# Editing a nanobody against a carrier domain-containing protein

The target is a carrier domain-containing protein from unclassified Porticoccaceae, or possibly one domain of it.

Target sequence: MNTPDVISTTVYDLILASPMTKIKDVEPEHVLSEIKMDSLEKLSMAMDLEETFEIDMSDEDIEGFETVSDVITYLQRAVKSSD

Starting nanobody, numbered sequentially along the chain, as is the target: EVQLVESGGGLVQAGGSLRLSCAASGFTVSKNAMYWYRQAPGKEREWVAAIDKRGRTVYADSVKGRFTISRDNSKNTVYLQMNSLKPEDTAVYYCNVKLIEPPRGFWAYWGQGTQVTVSS

A model of the two together, with the target as the first chain:
Amino acid sequence: MNTPDVISTTVYDLILASPMTKIKDVEPEHVLSEIKMDSLEKLSMAMDLEETFEIDMSDEDIEGFETVSDVITYLQRAVKSSD
Amino acid sequence: EVQLVESGGGLVQAGGSLRLSCAASGFTVSKNAMYWYRQAPGKEREWVAAIDKRGRTVYADSVKGRFTISRDNSKNTVYLQMNSLKPEDTAVYYCNVKLIEPPRGFWAYWGQGTQVTVSS
Repeated sequence: MNTPDVISTTVYDLILASPMTKIKDVEPEHVLSEIKMDSLEKLSMAMDLEETFEIDMSDEDIEGFETVSDVITYLQRAVKSSD
Repeated sequence: EVQLVESGGGLVQAGGSLRLSCAASGFTVSKNAMYWYRQAPGKEREWVAAIDKRGRTVYADSVKGRFTISRDNSKNTVYLQMNSLKPEDTAVYYCNVKLIEPPRGFWAYWGQGTQVTVSS
């Protein structure tokens, strides 16, 4: 597996730290809307990720996230290009 | 030690205004996204407003145009200016930050809350 564990773990931790989610474990296949990550919670998650990884996310990119894996894949690409 | 202390709540008539303060210690407000949440009796806690480290602000639709989040970096304090208050704004208001705490990653910190009561 060539996916960096740090990016995935960070995304999982942020989702689990949200007061709105009720799940015990986060998986890449989880659909964000089904785990209570609505538009506002997605934006909150994105703001925290932007600060953590020192990147910028557009509103269009954030609105396009449907699954946890979409977020992880985006970050993997964005972190590489900012190197 | 990380602490968040909310103040400025109170009783106000509909149409009135209040300014809430969140005094922070143990971390730097200007380097983190800061959040306001609220919780009305018998309801789940809900997101209200956020300000990121670049100063970008975001609001829940129910408060847009009426509430303004801001910060004073010299006082390490975040504010929520609440105008045109409605009875449905009645809640305990909480300040929140998420910080990286090895080995766990992010950890959420909350203040004790400050009560806002809007009478009709």

All structures and outcomes here are computed, not measured by experiment.

1. The first design is A33→V + E101→R + F106→L. The binder's A33 makes a backbone hydrogen bond to target E51, E101 has no stable contact, and F106 rests on target T10 and L14. The edits leave the nanobody a stronger predicted binder, and all are carried forward. V33 now packs against target M47 and E51, L106 lies on target D13 and L14, and R101 remains unengaged. Better packing at 33 or 106 is a plausible cause, though no edit can be credited alone.

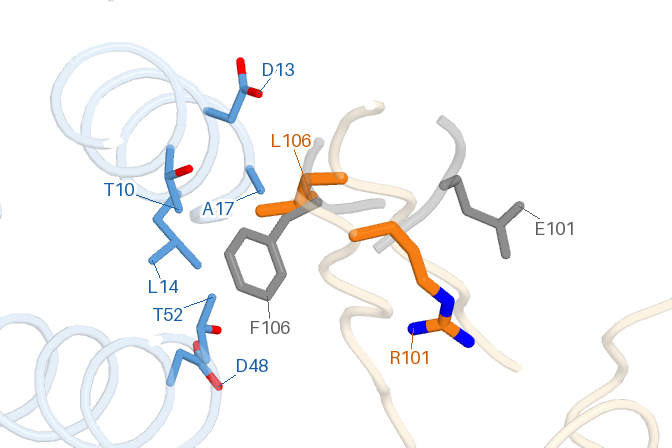
F106→L and E101→R, with old side chains in gray, new ones in orange, and target residues, including T10, D13 and L14, in blue. Each close-up shows one of several predicted models, with close polar atoms joined by dashes; some don't hold up in repeat predictions, and the text doesn't count them.

2. V33→A + Y35→N changes the first binding loop, CDR1. V33 touches target M47 and E51, while Y35 packs against and hydrogen-bonds to target S44 and D48. For this variant, predicted binding deteriorates sharply. No reliable bound structure emerges, but both replacements are shorter and may fail to reach the target helix.

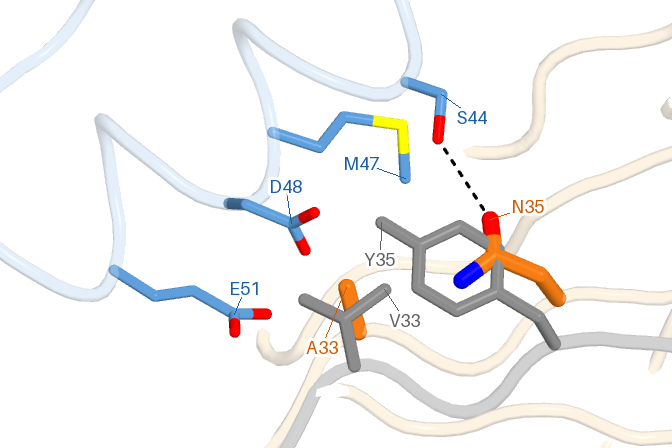
Y35→N and V33→A beside target S44, M47, D48 and E51.

3. In V58→M + P102→S, the valine being replaced sits on target L43 and M47, and the proline on target T52. The pair appears highly detrimental to modelled binding. The nanobody cannot be placed with confidence, so there are no contacts to show which edit is responsible.

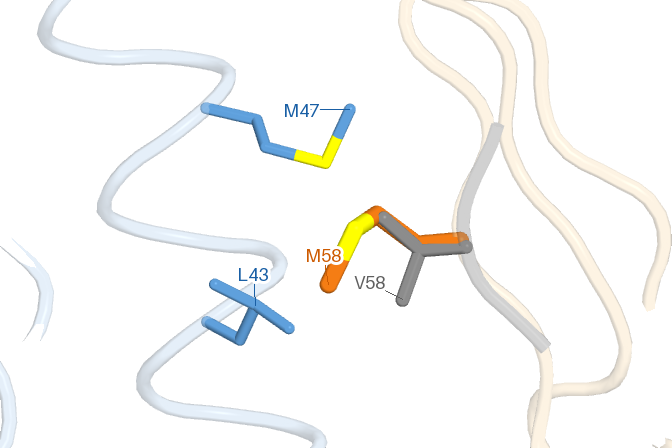
V58→M with target L43 and M47.

4. K98→S + I100→H alters the third binding loop, CDR3. K98 forms a salt bridge with target D48, I100 packs against target D48 and T52, and both touch target L14. The computed effect on binding is strongly unfavorable. The new geometry is uncertain, but serine cannot keep the salt bridge, and histidine may fit poorly in place of a nonpolar side chain.

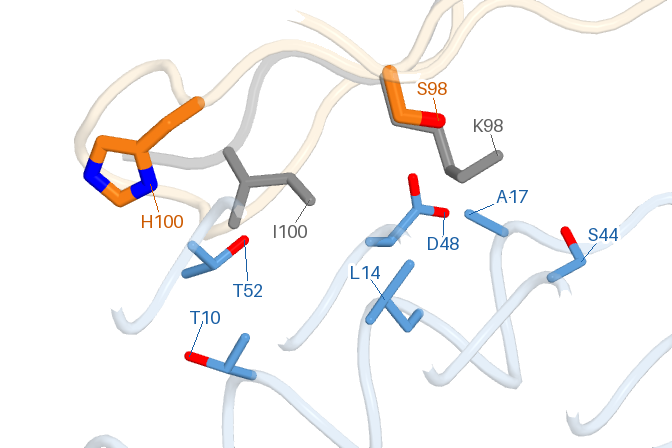
I100→H and K98→S near target L14, D48 and T52.

5. Next comes Y35→R + Y59→F + I100→P. Y35 bonds to target S44 and D48, Y59 grazes target L40, and I100 covers target L14, D48 and T52. Predicted affinity stands below that of the best design so far. With no dependable structure, the cause stays open, although proline could distort CDR3 by restricting its backbone.

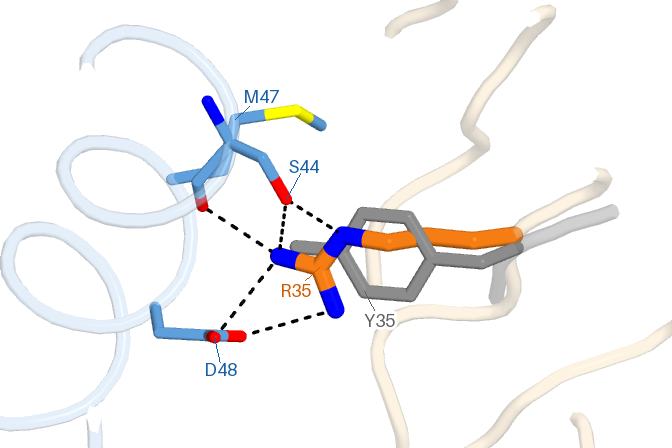
Y35→R alongside target S44, M47 and D48.

6. Y35→K + K53→S replaces the tyrosine bonded to target S44 and D48 and a lysine that forms a salt bridge with target E51. Per the model, binding moves sharply upward, making this the best design so far. K35 keeps the hydrogen bonding to target S44 and forms a salt bridge with D48, while S53 hydrogen-bonds to target E51, partly through backbone. In the binder's framework, Y37 gains hydrogen bonds to target E41 and S44, and W47 packs against target L43. A slim positive side chain and a small polar one may let this acidic helix settle more snugly, though their contributions cannot be separated.

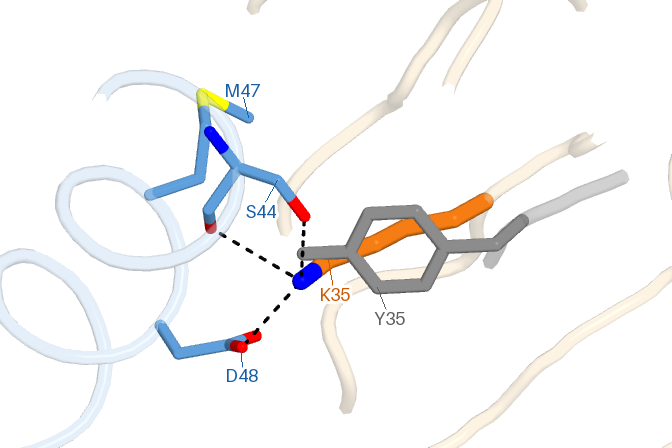
Y35→K with target S44, M47 and D48.

7. K35→R + S53→Y + G105→T is applied to that new design. K35 engages target S44 and D48, S53 bonds to target E51, and G105 brushes target D13. The edits leave the nanobody a much weaker predicted binder. R35 keeps the lysine's bonds, but Y53 merely leans on target E51 and T105 has no lasting contact. Binder Y37 loses its hydrogen bonds, and binder E44 leaves target M20. The added bulk may disturb how the whole face sits.

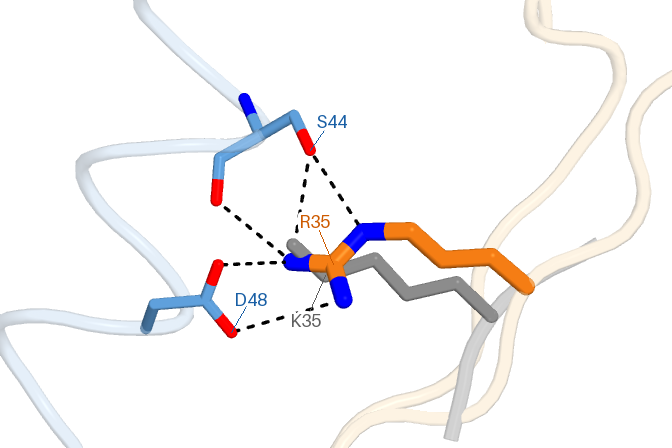
K35→R next to target S44 and D48.

8. S53→H + P102→Y puts aromatic rings in place of the serine bonded to target E51 and the proline lying against target V6 and T52. For this variant, binding is expected to deteriorate greatly. No trustworthy arrangement of the complex results, so crowding by the larger side chains is only a guess.

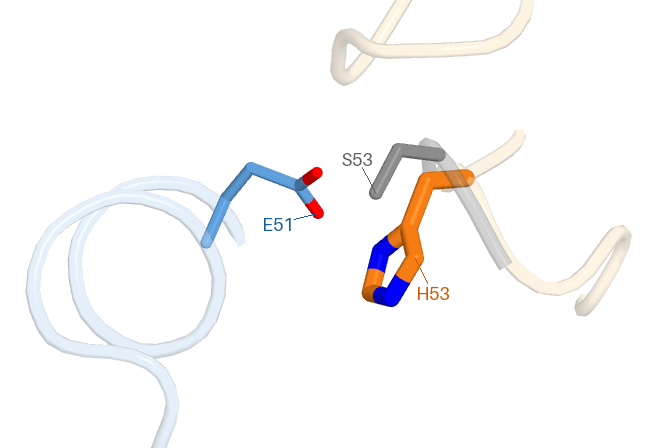
S53→H beside target E51.

9. V33→P + K35→R returns to CDR1, where V33 meets target M47 and E51, and K35 holds target S44 and D48. The combination appears detrimental to predicted binding. Both new residues keep those partners, yet binder Y37 loses its bond to target S44, and binder E44 and W47 lose target M20 and L43, respectively. Design 7 shows similar losses with R35, suggesting that arginine's broad tip shifts the neighboring framework, though proline may contribute here.

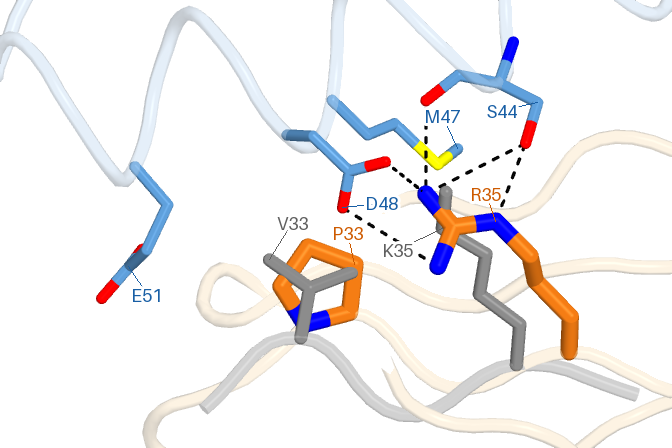
K35→R and V33→P with target S44, M47, D48 and E51.

10. V33→G + D52→L edits two binder residues that pack against target M47. V33 also touches target E51, and D52 sits close to that residue's like charge. The modelled effect on binding is severely detrimental, and no convincing bound structure is found. Any relief of charge repulsion may be outweighed by losing the valine's packing or by a poor fit of leucine.

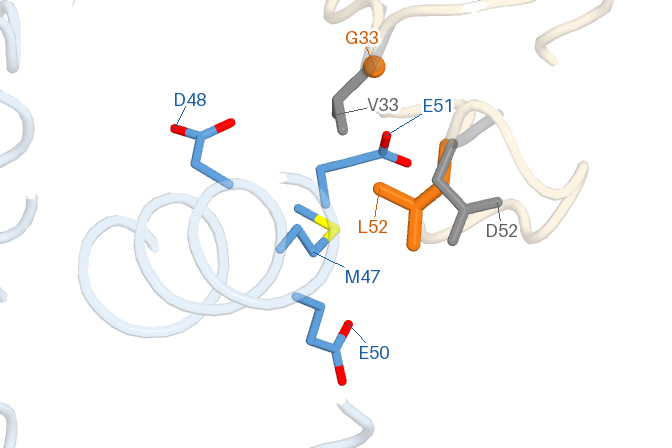
D52→L and V33→G near target M47, E50 and E51.

11. With V58→P + L106→G, the affected contacts are the valine's with target L43 and M47 and the leucine's with target D13 and L14. Computed affinity stands below that of the best design so far. P58 retains both partners, but G106 only skims target D13. Binder I100 shifts from target D48 to L14, binder W47 loses target S44, and binder S53 loses its backbone bond to target E51. Removing the leucine side chain probably costs useful packing, and proline may strain the backbone.

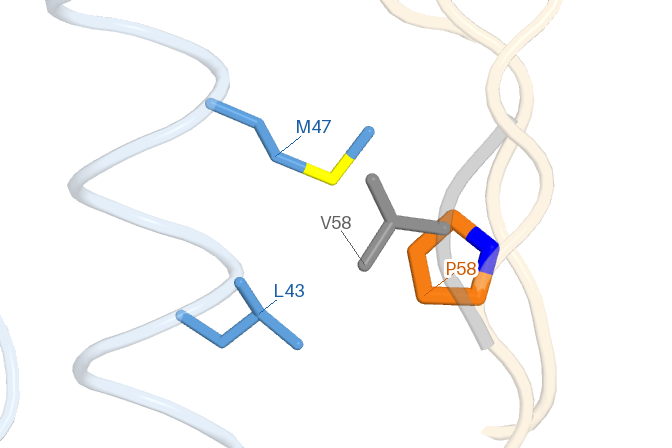
V58→P with target L43 and M47.

12. G105→L + L106→F enlarges two CDR3 neighbors. G105 hardly reaches target D13, while L106 rests on target D13 and L14. Per the model, binding moves steeply downward. This is despite L105 packing against target T9, T10 and D13 and making a backbone hydrogen bond to D13, with F106 on target T10 and L14. Elsewhere, binder R45, I100 and P102 lose target P19, D48 and T52, respectively. The new contacts seem to come at the expense of more useful ones.

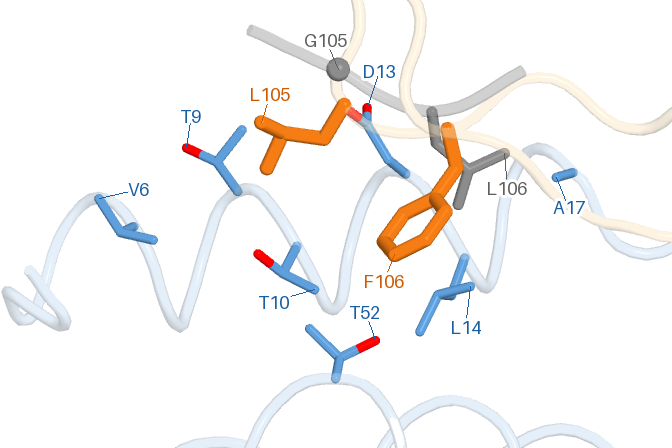
L106→F and G105→L among target T9, T10, D13 and L14.

13. I100→S + L106→P replaces the isoleucine on target D48 and T52 and the leucine on target D13 and L14. The edits leave the nanobody a weaker binder in the prediction. P106 keeps the leucine's partners, and binder R104 gains a salt bridge with target D13. However, S100 has no stable contact, binder P102 leaves target T52, and binder S53 loses its backbone bond to target E51. The new charge pair apparently cannot make up for these losses.

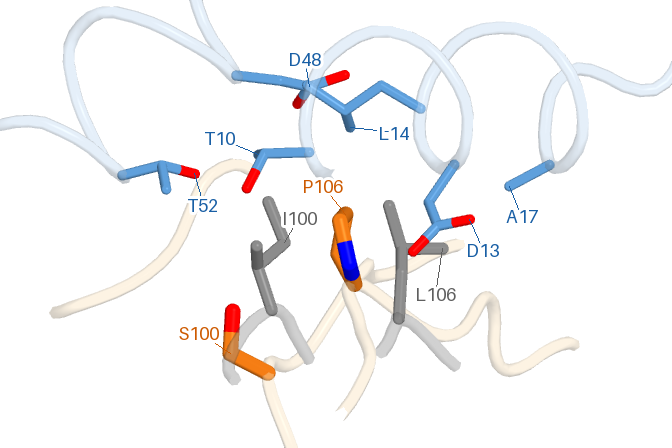
L106→P and I100→S with target D13, L14, D48 and T52.

14. In S53→I + P103→E + L106→F, the outgoing serine bonds to target E51, the proline grazes target V6, and the leucine covers target D13 and L14. For this variant, modelled binding deteriorates markedly. I53 touches target E51 without hydrogen bonding, E103 finds no steady partner, and F106 lies on target T10 and L14. As in design 12, binder I100 and P102 lose target D48 and T52, hinting that phenylalanine displaces CDR3. The missing bonds at 53 probably add to the cost.

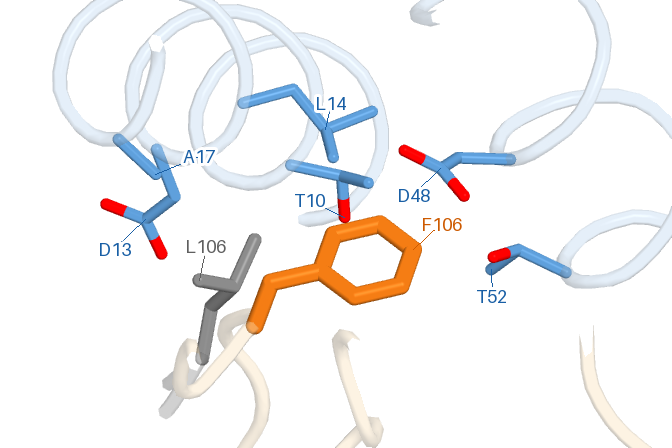
L106→F near target T10, D13 and L14.

15. N32→L + A50→E + I100→T spans all three binding loops. N32 lightly contacts target E51, A50 sits against target M47, and I100 against target D48 and T52. The set appears very detrimental to computed binding. The complex is too uncertain to read, but glutamate at 50 would put a negative charge against a nonpolar methionine on an already acidic helix, a likely mismatch.

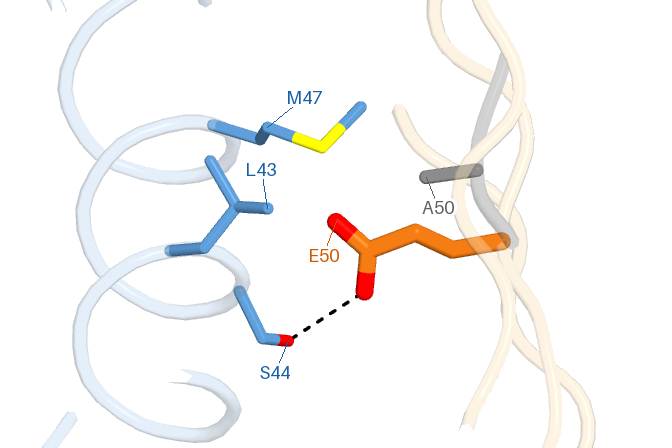
A50→E beside target L43, S44 and M47.

16. R56→N + V58→M changes CDR2, where R56 only brushes target M47 and D56, and V58 packs against target L43 and M47. The predicted effect on binding is favorable, and both edits are kept. N56 just reaches target M47, and M58 has the same partners as valine, so the contacts do not readily explain the gain. Flexible methionine may fill this nonpolar patch better. Its presence here also suggests that design 3 suffers from P102→S, although the surrounding sequence differs.

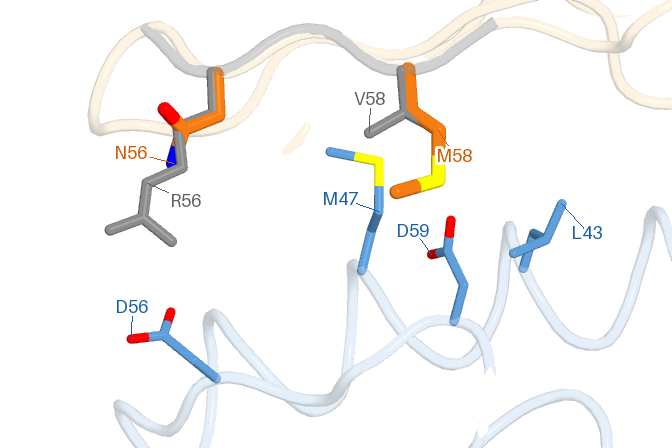
V58→M and R56→N with target L43, M47, D56 and D59.

The best design overall is design 16, which carries A33→V + Y35→K + K53→S + R56→N + V58→M + E101→R + F106→L. It is predicted to bind far better than the starting nanobody, with moderate confidence in the modelled interface.

Final sequence: EVQLVESGGGLVQAGGSLRLSCAASGFTVSKNVMKWYRQAPGKEREWVAAIDSRGNTMYADSVKGRFTISRDNSKNTVYLQMNSLKPEDTAVYYCNVKLIRPPRGLWAYWGQGTQVTVSS

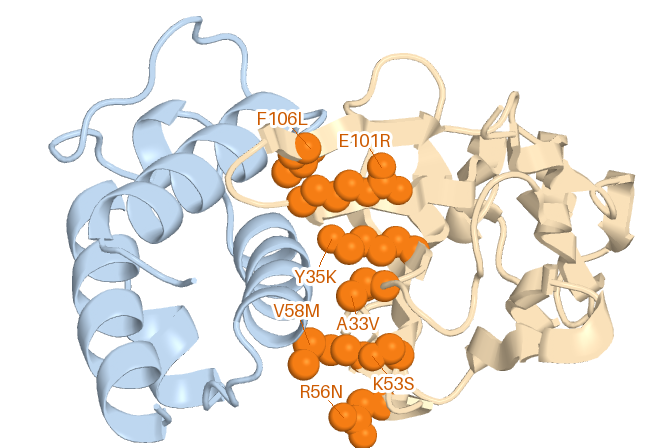
The final complex, with the target in pale blue, the binder in pale orange, and side chains that differ from the start as orange spheres.

The predictions favor a binder that meets the target's acidic helix with well-fitted positive and polar groups. Binder K35 and K98 pair with target D48, binder K35 and Y37 hydrogen-bond to target S44, and a small serine at binder position 53 bonds to target E51. Just beyond the helix, binder R54 pairs with target D56.

Around these bonds, the predictions favor nonpolar packing. Binder V33, W47, A50 and M58 cover the target's L40, L43 and M47 patch. Binder I100 and P102 rest on target T52, binder L106 on target L14, and binder Y37 and W110 on target P19.

Because the edits come in groups, the warnings are inferences. The predictions disfavor designs with arginine or asparagine at binder position 35, bulky residues at 53, glutamate at 50 or phenylalanine at 106, as well as those that give up V33, K98, I100 or P102. Extra contacts from CDR3 do not appear to pay when they loosen its hold on target D48 and T52.